How does a binder cover a greasy patch while satisfying the charges around it? That was the problem at this site on a SnoaL-like domain-containing protein, where helices and strands presented aromatic rings, acids, arginines and exposed backbone side by side.

Our target was: MTSEAIATVEAYFDAFGTRDMERVLSHFTPEATWTIPGDPALTPWAGSRTGPVEIRQSLTAFFAAVEPLAFELGTMVEVDGRVLAPGWYSSRFHPSGQVLESEMILRFTVADGLIDDYRVFEDSLGITRTHLGDPLTSTPG

The starting binder was a nanobody: QLQLVESGGGLVQAGGSMRLSCAASRNFLGYEVGWHRQAPGKQRELVAKIIGGDTDYADSVKGRFTISRDNTKNTVYLQMNSLKVEDTAVYYCAAQFMFLSAAYWGQGTQVTVSS

Predicted starting complex, target first:
């Protein structure tokens, strides 16, 4: 039996797949926190956001720069009041045109059937390098 | 890679029922999953699809076929009722993430409706 929290996160992923932004955003509380690690000066979708308006800005920036090629989720678990979703993806990043294949863990908190907190744990350095297409400036360091 | 395996096909009398299964090698959250069919000498056609809680059906099967999903089993079903000889075809399951260029396809299962 799927927990209520896991079911909420599953509905979010299904909405995400439709690319209907209003449908995706409807799964969040008005005060939901949304955290993508990284430097938003380098990857504009990164940083911390609060509420659907700011979350929309992050998602809009992401889809403007990132072309998803493949996406896989592992088994979700509920631990200490949160849902953890391990995953793997392949994406082409622009303007570089480079492809990154990487793993991630998505963490959600659910309140009253809506997502109240979202954070991804991922390779922010690899993402930034792939997005910018500049391994030489990052390599000598 | 997402792998899809159809099962449940076979021979059935007109007016009968049959349930097809499409088992995925992993979960397909965020994927649009559809059943397609190809009758001999005809082009493959979409029969039913499901994503985000939404379902859509070809006019020829509305009211007779039902697509559903069980995420705990990574399986999509096609319940086919009131079968007609015209429903005879190879039925294929397909899954596509966010309208990407490639869809994953199963190998198909034969459904034969006899009068």
């Amino acid at each position: 039996m799927t927990s209520e929290a896991i079911a909420t996160v599953e509905a979010y992923f299904d909405a995400f797949g439709t690319r209907d932004m209003e449908r995706v955003l409807s799964h969040f509380t008005p005060e939901a926190t949304w955290t993508i690690p990284g430097d938003p000066a380098l990857t504009p979708w990164a940083g911390s956001r609060t509420g659907p308006v700011e979350i929309r800005q992050s998602l809009t920036a992401f889809f403007a720069a990132v072309e998803p090629l493949a996406f896989e989720l592992g088994t979700m678990v509920e631990v200490d009041g949160r849902v953890l979703a391990p995953g793997w993806y392949s994406s082409r990043f622009h303007p570089s045109g480079q492809v990154l294949e990487s793993e991630m863990i998505l963490r959600f908190t659910v309140a009253d059937g809506l997502i109240d907190d979202y954070r991804v744990f991922e390779d922010s350095l690899g993402i930034t390098r792939t997005h910018l297409g500049d391994p030489l400036t990052s390599t000598p360091g | 890679q997402l792998q899809l395996v159809e099962s449940g096909g076979g021979l059935v009398q007109a007016g009968g029922s049959m349930r097809l299964s499409c088992a995925a090698s992993r979960n397909f959250l965020g994927y649009e999953v559809g059943w397609h069919r190809q009758a001999p000498g005809k082009q493959r056609e979409l029969v039913a699809k499901i994503i985000g809680g939404d379902t859509d059906y070809a006019d020829s099967v509305k009211g007779r076929f039902t697509i559903s999903r069980d995420n705990t089993k990574n399986t999509v079903y096609l319940q086919m009722n009131s079968l007609k000889v015209e429903d005879t075809a190879v039925y294929y399951c397909a899954a596509q993430f966010m309208f990407l260029s490639a869809a994953y396809w199963g190998q198909g299962t034969q459904v034969t409706v006899s009068s």

Every structure and every change in binding here was computed by a model, not measured. Numbering runs sequentially along each chain, not by an antibody scheme. Each mutant was compared with the parent sequence, meaning the best design up to that point.

## Mutant 1

We began in the binder's CDR3 loop, with phenylalanine 97 to histidine and leucine 100 to tyrosine. Phe97 had rested on target Phe71, and Leu100 on target Pro68 and Leu69. Once these mutations were made, the predicted grip loosened. Tyr100 added target Ala70, but His97 found no lasting contact, so losing the hydrophobic ring was a plausible cause.

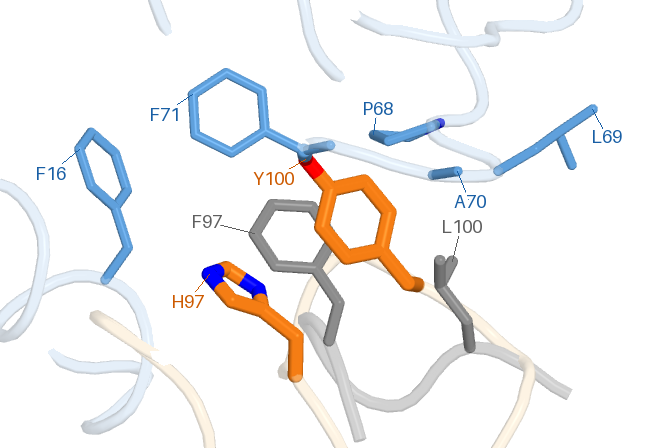
Phenylalanine 97 to histidine and leucine 100 to tyrosine, with old side chains gray, new ones orange, and target residues, including Pro68 and Phe71, blue. In every panel, a dashed line is a polar contact in that particular model; the discussion ignores those that don't recur across predictions.

## Mutant 2

Next came isoleucine 51 to arginine, glycine 52 to lysine and methionine 98 to glutamine. Ile51 had touched target Gly17 and Thr18, Gly52's backbone had bonded to target Arg23, and Met98 had met target Phe16, Arg19 and Phe63. Were these adopted, the model said, the target would be held far more weakly. No reliable placement emerged; perhaps the target's arginines repelled the new positive charges.

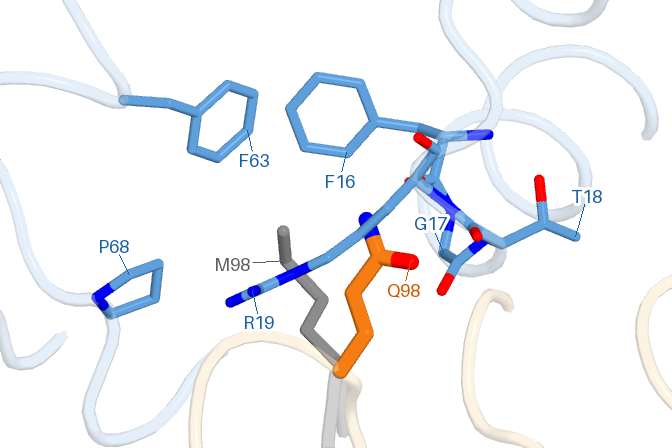
Methionine 98 to glutamine, overlaid on the parent's pose, near target Phe16, Arg19 and Phe63.

## Mutant 3

This mutant combined arginine 26 to lysine, glycine 30 to serine and aspartate 54 to glutamate. Arg26 and Asp54 had formed salt bridges with target Glu72 and Arg23 respectively, while Gly30's backbone had bonded to target Asp14. The predicted outcome was a less stable complex. Both bridges survived, but Ser30 bonded instead to target Phe13's backbone, and binder Asn27 and Leu29 lost contacts with target Leu73, suggesting that CDR1 had shifted.

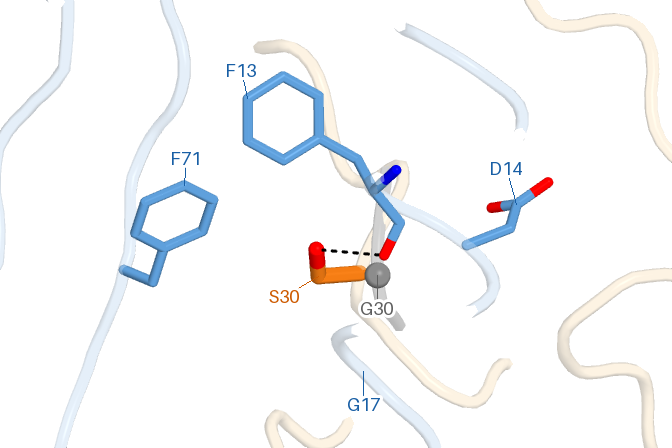
Glycine 30 to serine, beside target Phe13 and Asp14.

## Mutant 4

Then came leucine 29 to valine, tyrosine 31 to leucine and phenylalanine 99 to glycine. Leu29 had touched target Glu10 and Leu73, Tyr31 had bonded to target Phe71's backbone, and Phe99 had lacked a regular partner. These mutations yielded a far tighter predicted binder, which became the parent sequence.

Val29 additionally reached target Phe13, although Leu31 only grazed target Phe71. Elsewhere, binder Leu2 and Asn71 gained hydrogen bonds to target Glu72 and Glu10 respectively, and binder Phe97 reached target Phe16. Smaller side chains may have let the nanobody settle closer.

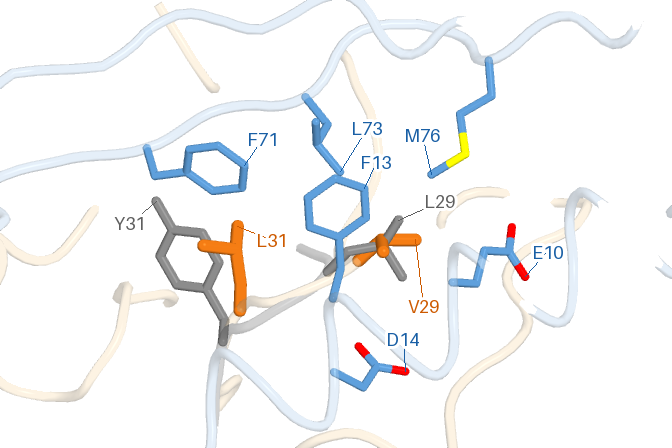
Leucine 29 to valine and tyrosine 31 to leucine, near target Glu10, Phe13 and Phe71.

## Mutant 5

Here we had isoleucine 51 to leucine, leucine 100 to serine and alanine 103 to proline. Ile51 had lain against target Gly17 and Thr18, Leu100 by now against target Arg19, and Ala103 against nothing consistently. With these in place, predicted binding was stronger, and all were carried forward. Leu51 added target Asp14, and Ser100 bonded to target Pro68's backbone. Either could have helped, as could stiffening by Pro103, which made no lasting contact.

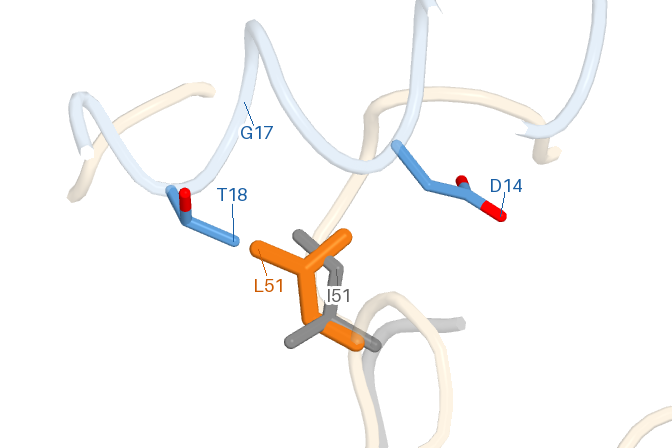
Isoleucine 51 to leucine, beside target Asp14, Gly17 and Thr18.

## Mutant 6

The next set was leucine 51 to tyrosine, methionine 98 to threonine and serine 100 to valine. Leu51 and Ser100 had made the contacts just described, while Met98 had nestled among target Phe16, Gly17, Arg19, Phe63 and Pro68. The prediction was a large regression, without a trustworthy pose. Valine lacks serine's hydroxyl and threonine lacks methionine's reach, either of which might have mattered.

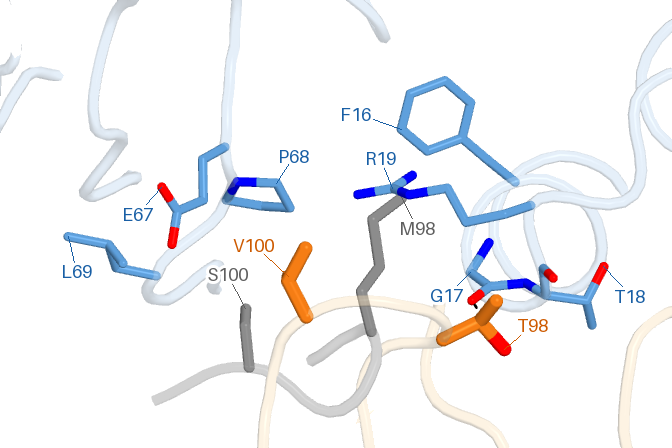
Methionine 98 to threonine and serine 100 to valine, near target Phe16, Arg19 and Pro68.

## Mutant 7

We then saw arginine 26 to tryptophan, phenylalanine 97 to valine and methionine 98 to phenylalanine. Arg26 had paired with target Glu72, Phe97 had covered target Phe16, Pro68, Ala70 and Phe71, and Met98 had occupied its niche. Once these were made, the modelled grip slackened. Trp26 traded the salt bridge for packing, Val97 lost target Phe16, and Phe98 merely brushed the surface. A rigid ring apparently could not follow methionine's flexible path.

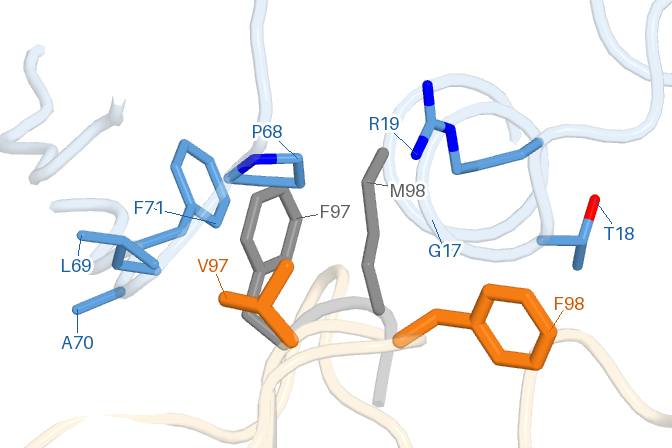
Phenylalanine 97 to valine and methionine 98 to phenylalanine, near target Arg19, Pro68 and Phe71.

## Mutant 8

Glycine 30 to histidine came with methionine 98 to glutamine. The old residues had supplied the backbone bond to target Asp14 and packing around target Phe16 and Phe63. With this pair adopted, the expected hold was far weaker. The model could not place the binder confidently. Histidine may have crowded the target helix, and glutamine's amide may have suited the aromatic niche poorly.

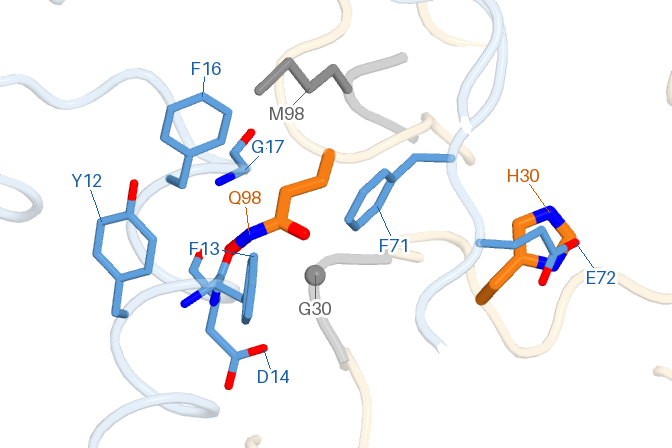
Glycine 30 to histidine and methionine 98 to glutamine, near target Phe13, Asp14 and Phe16.

## Mutant 9

Valine 29 to leucine and leucine 31 to tyrosine restored starting residues, alongside leucine 51 to valine. Val29 had touched target Glu10, Phe13 and Leu73, Leu31 had skimmed target Phe71, and Leu51 had spanned target Asp14, Gly17 and Thr18. The computed outcome was a greatly destabilized complex. Tyr31 regained its hydrogen bond, but Leu29 missed target Phe13 and Val51 missed target Asp14. Fit against the helix seemed to outweigh that bond.

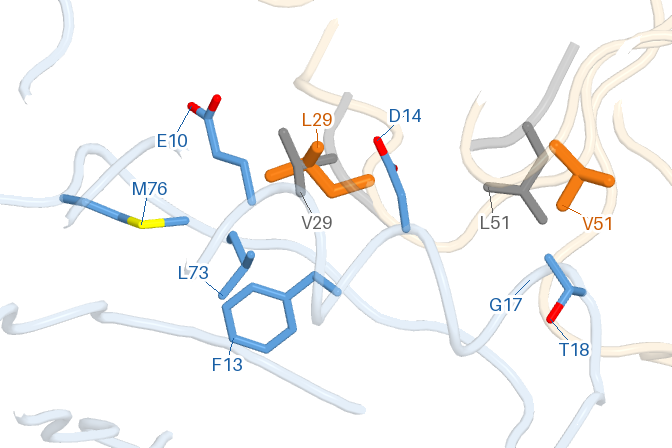
Valine 29 to leucine and leucine 51 to valine, near target Phe13, Asp14 and Thr18.

## Mutant 10

Next were arginine 26 to valine, methionine 98 to serine and tyrosine 104 to asparagine. Arg26 and Tyr104 had both engaged target Glu72, and Met98 had reached target Phe16 and Phe63. These mutations yielded a looser predicted binder. Val26 touched target Gly74 instead, Asn104 had no stable partner, and Ser98 only skimmed target Gly17 and Arg19. The replacements were probably too short for the old jobs.

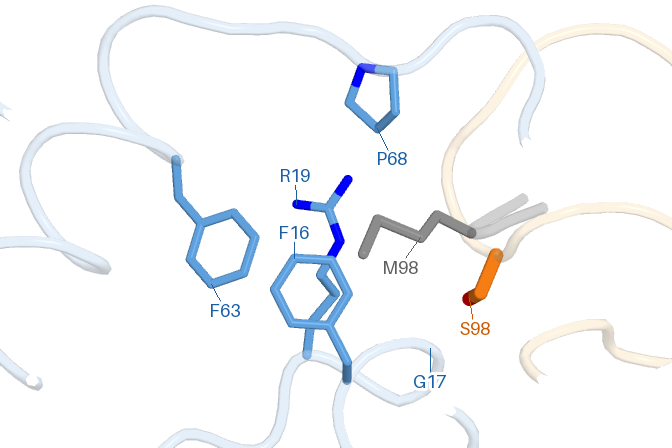
Methionine 98 to serine, near target Phe16, Arg19 and Phe63.

## Mutant 11

This mutant carried glycine 30 to serine, leucine 51 to phenylalanine and aspartate 54 to asparagine. Gly30 and Leu51 had both contacted target Asp14, and Asp54 had paired with target Arg23. With these in place, predicted binding was far weaker. No dependable pose remained, so crowding at the helix and the lost charge were only plausible explanations.

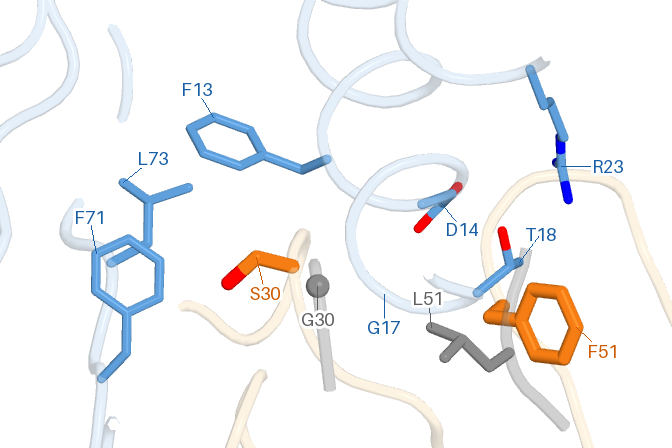
Glycine 30 to serine and leucine 51 to phenylalanine, near target Asp14, Gly17 and Thr18.

## Mutant 12

Then came valine 29 to glutamate, phenylalanine 97 to tyrosine and serine 100 to lysine. Val29 had sat by target Glu10 and Phe13, Phe97 by target Phe16 and Phe71, and Ser100 by target Pro68. The model registered a steep regression and settled on no convincing arrangement. Putting an acid beside target Glu10 may have contributed.

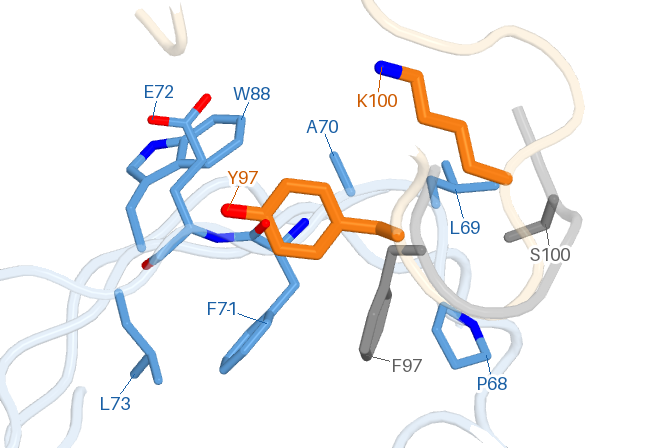
Phenylalanine 97 to tyrosine and serine 100 to lysine, overlaid on the parent's pose, near target Pro68 and Phe71.

## Mutant 13

Phenylalanine 28 to isoleucine and glutamate 32 to threonine changed CDR1 residues without persistent target contacts. Once they were made, the predicted grip tightened, and this became the parent sequence. Neither new residue engaged the target steadily, and some packing elsewhere was lost, so the contacts did not explain the gain.

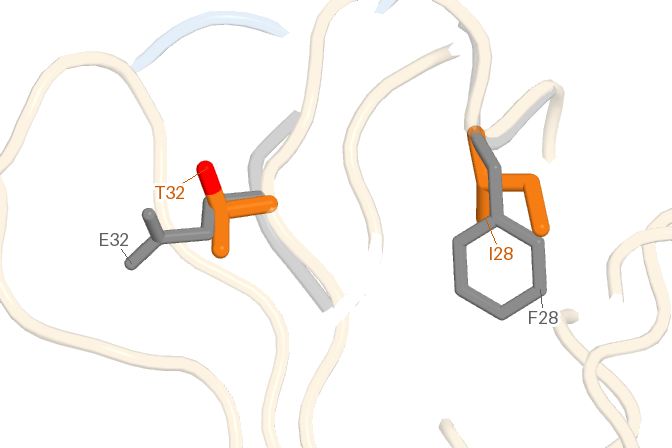
Phenylalanine 28 to isoleucine and glutamate 32 to threonine, with no target residue close enough to draw.

## Mutant 14

Glycine 30 to asparagine was paired with serine 100 to tryptophan. The old residues had hydrogen-bonded to target Asp14 and Pro68 respectively. Were these adopted, the target was expected to be held far more weakly. The pose was uncertain, but added bulk at either position could have obstructed a close approach.

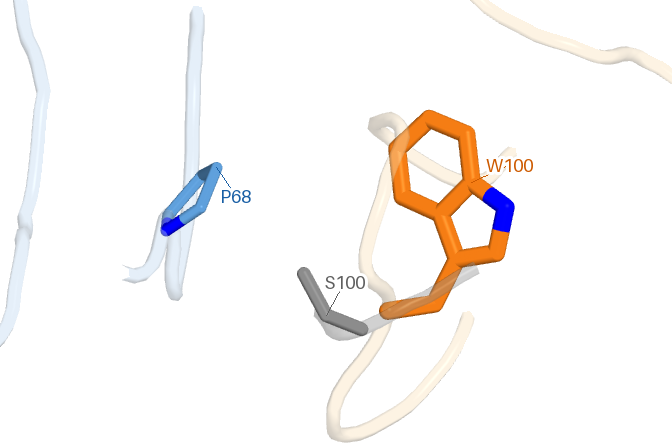
Serine 100 to tryptophan, overlaid on the parent's pose, beside target Pro68.

## Mutant 15

Here we had asparagine 27 to aspartate, glycine 52 to lysine and tyrosine 104 to asparagine. Asn27 had contacted target Leu73 and Gly74, Gly52 had grazed target Asp14, and Tyr104 had bonded to target Glu72. The predicted outcome was a much less stable complex, with no secure placement. Target Glu72 may have lost a partner while gaining a repulsive neighbour.

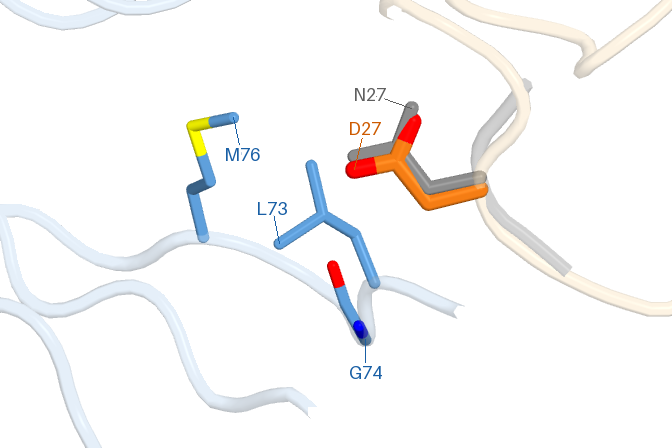
Asparagine 27 to aspartate, overlaid on the parent's pose, near target Leu73, Gly74 and Met76.

## What the target wanted

The best design was mutant 13, which also carried the mutations of mutants 4 and 5 and was predicted, with a confident interface, to bind far better than the start.

Its sequence was: QLQLVESGGGLVQAGGSMRLSCAASRNIVGLTVGWHRQAPGKQRELVAKILGGDTDYADSVKGRFTISRDNTKNTVYLQMNSLKVEDTAVYYCAAQFMGSSAPYWGQGTQVTVSS

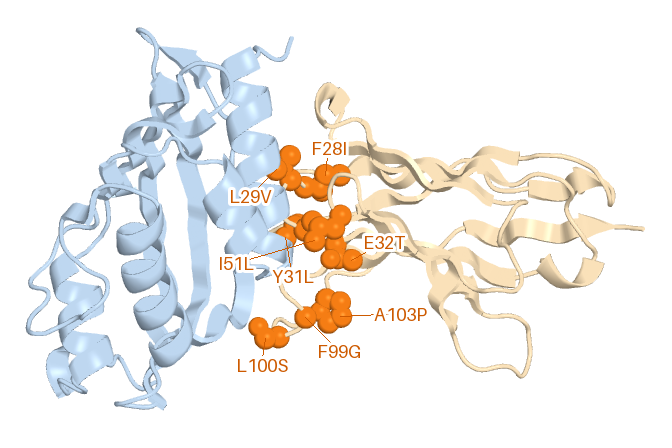
The whole final complex, with the target pale blue, the binder pale orange, and side chains that differ from the start as orange spheres.

Because mutations always came in groups, the lessons for single positions remained inferences. Against the target helix, the predictions favored a compact binder surface: valine at 29, glycine at 30 and leucine at 51. Over the target's phenylalanines, they favored the binder's hydrophobic Phe97 and long, flexible Met98, with small, polar Ser100 bonding to nearby backbone.

Around that core, they favored complementary partners: binder Arg26 and Tyr104 for target Glu72, binder Asp54 for target Arg23, and binder Arg69 for target Asp14. The things to avoid, by these predictions, were any side chain at binder position 30, aromatic or positive residues at 51, lysine at 52, acids at 27 or 29, bulk at 100, and giving up Phe97 or Met98.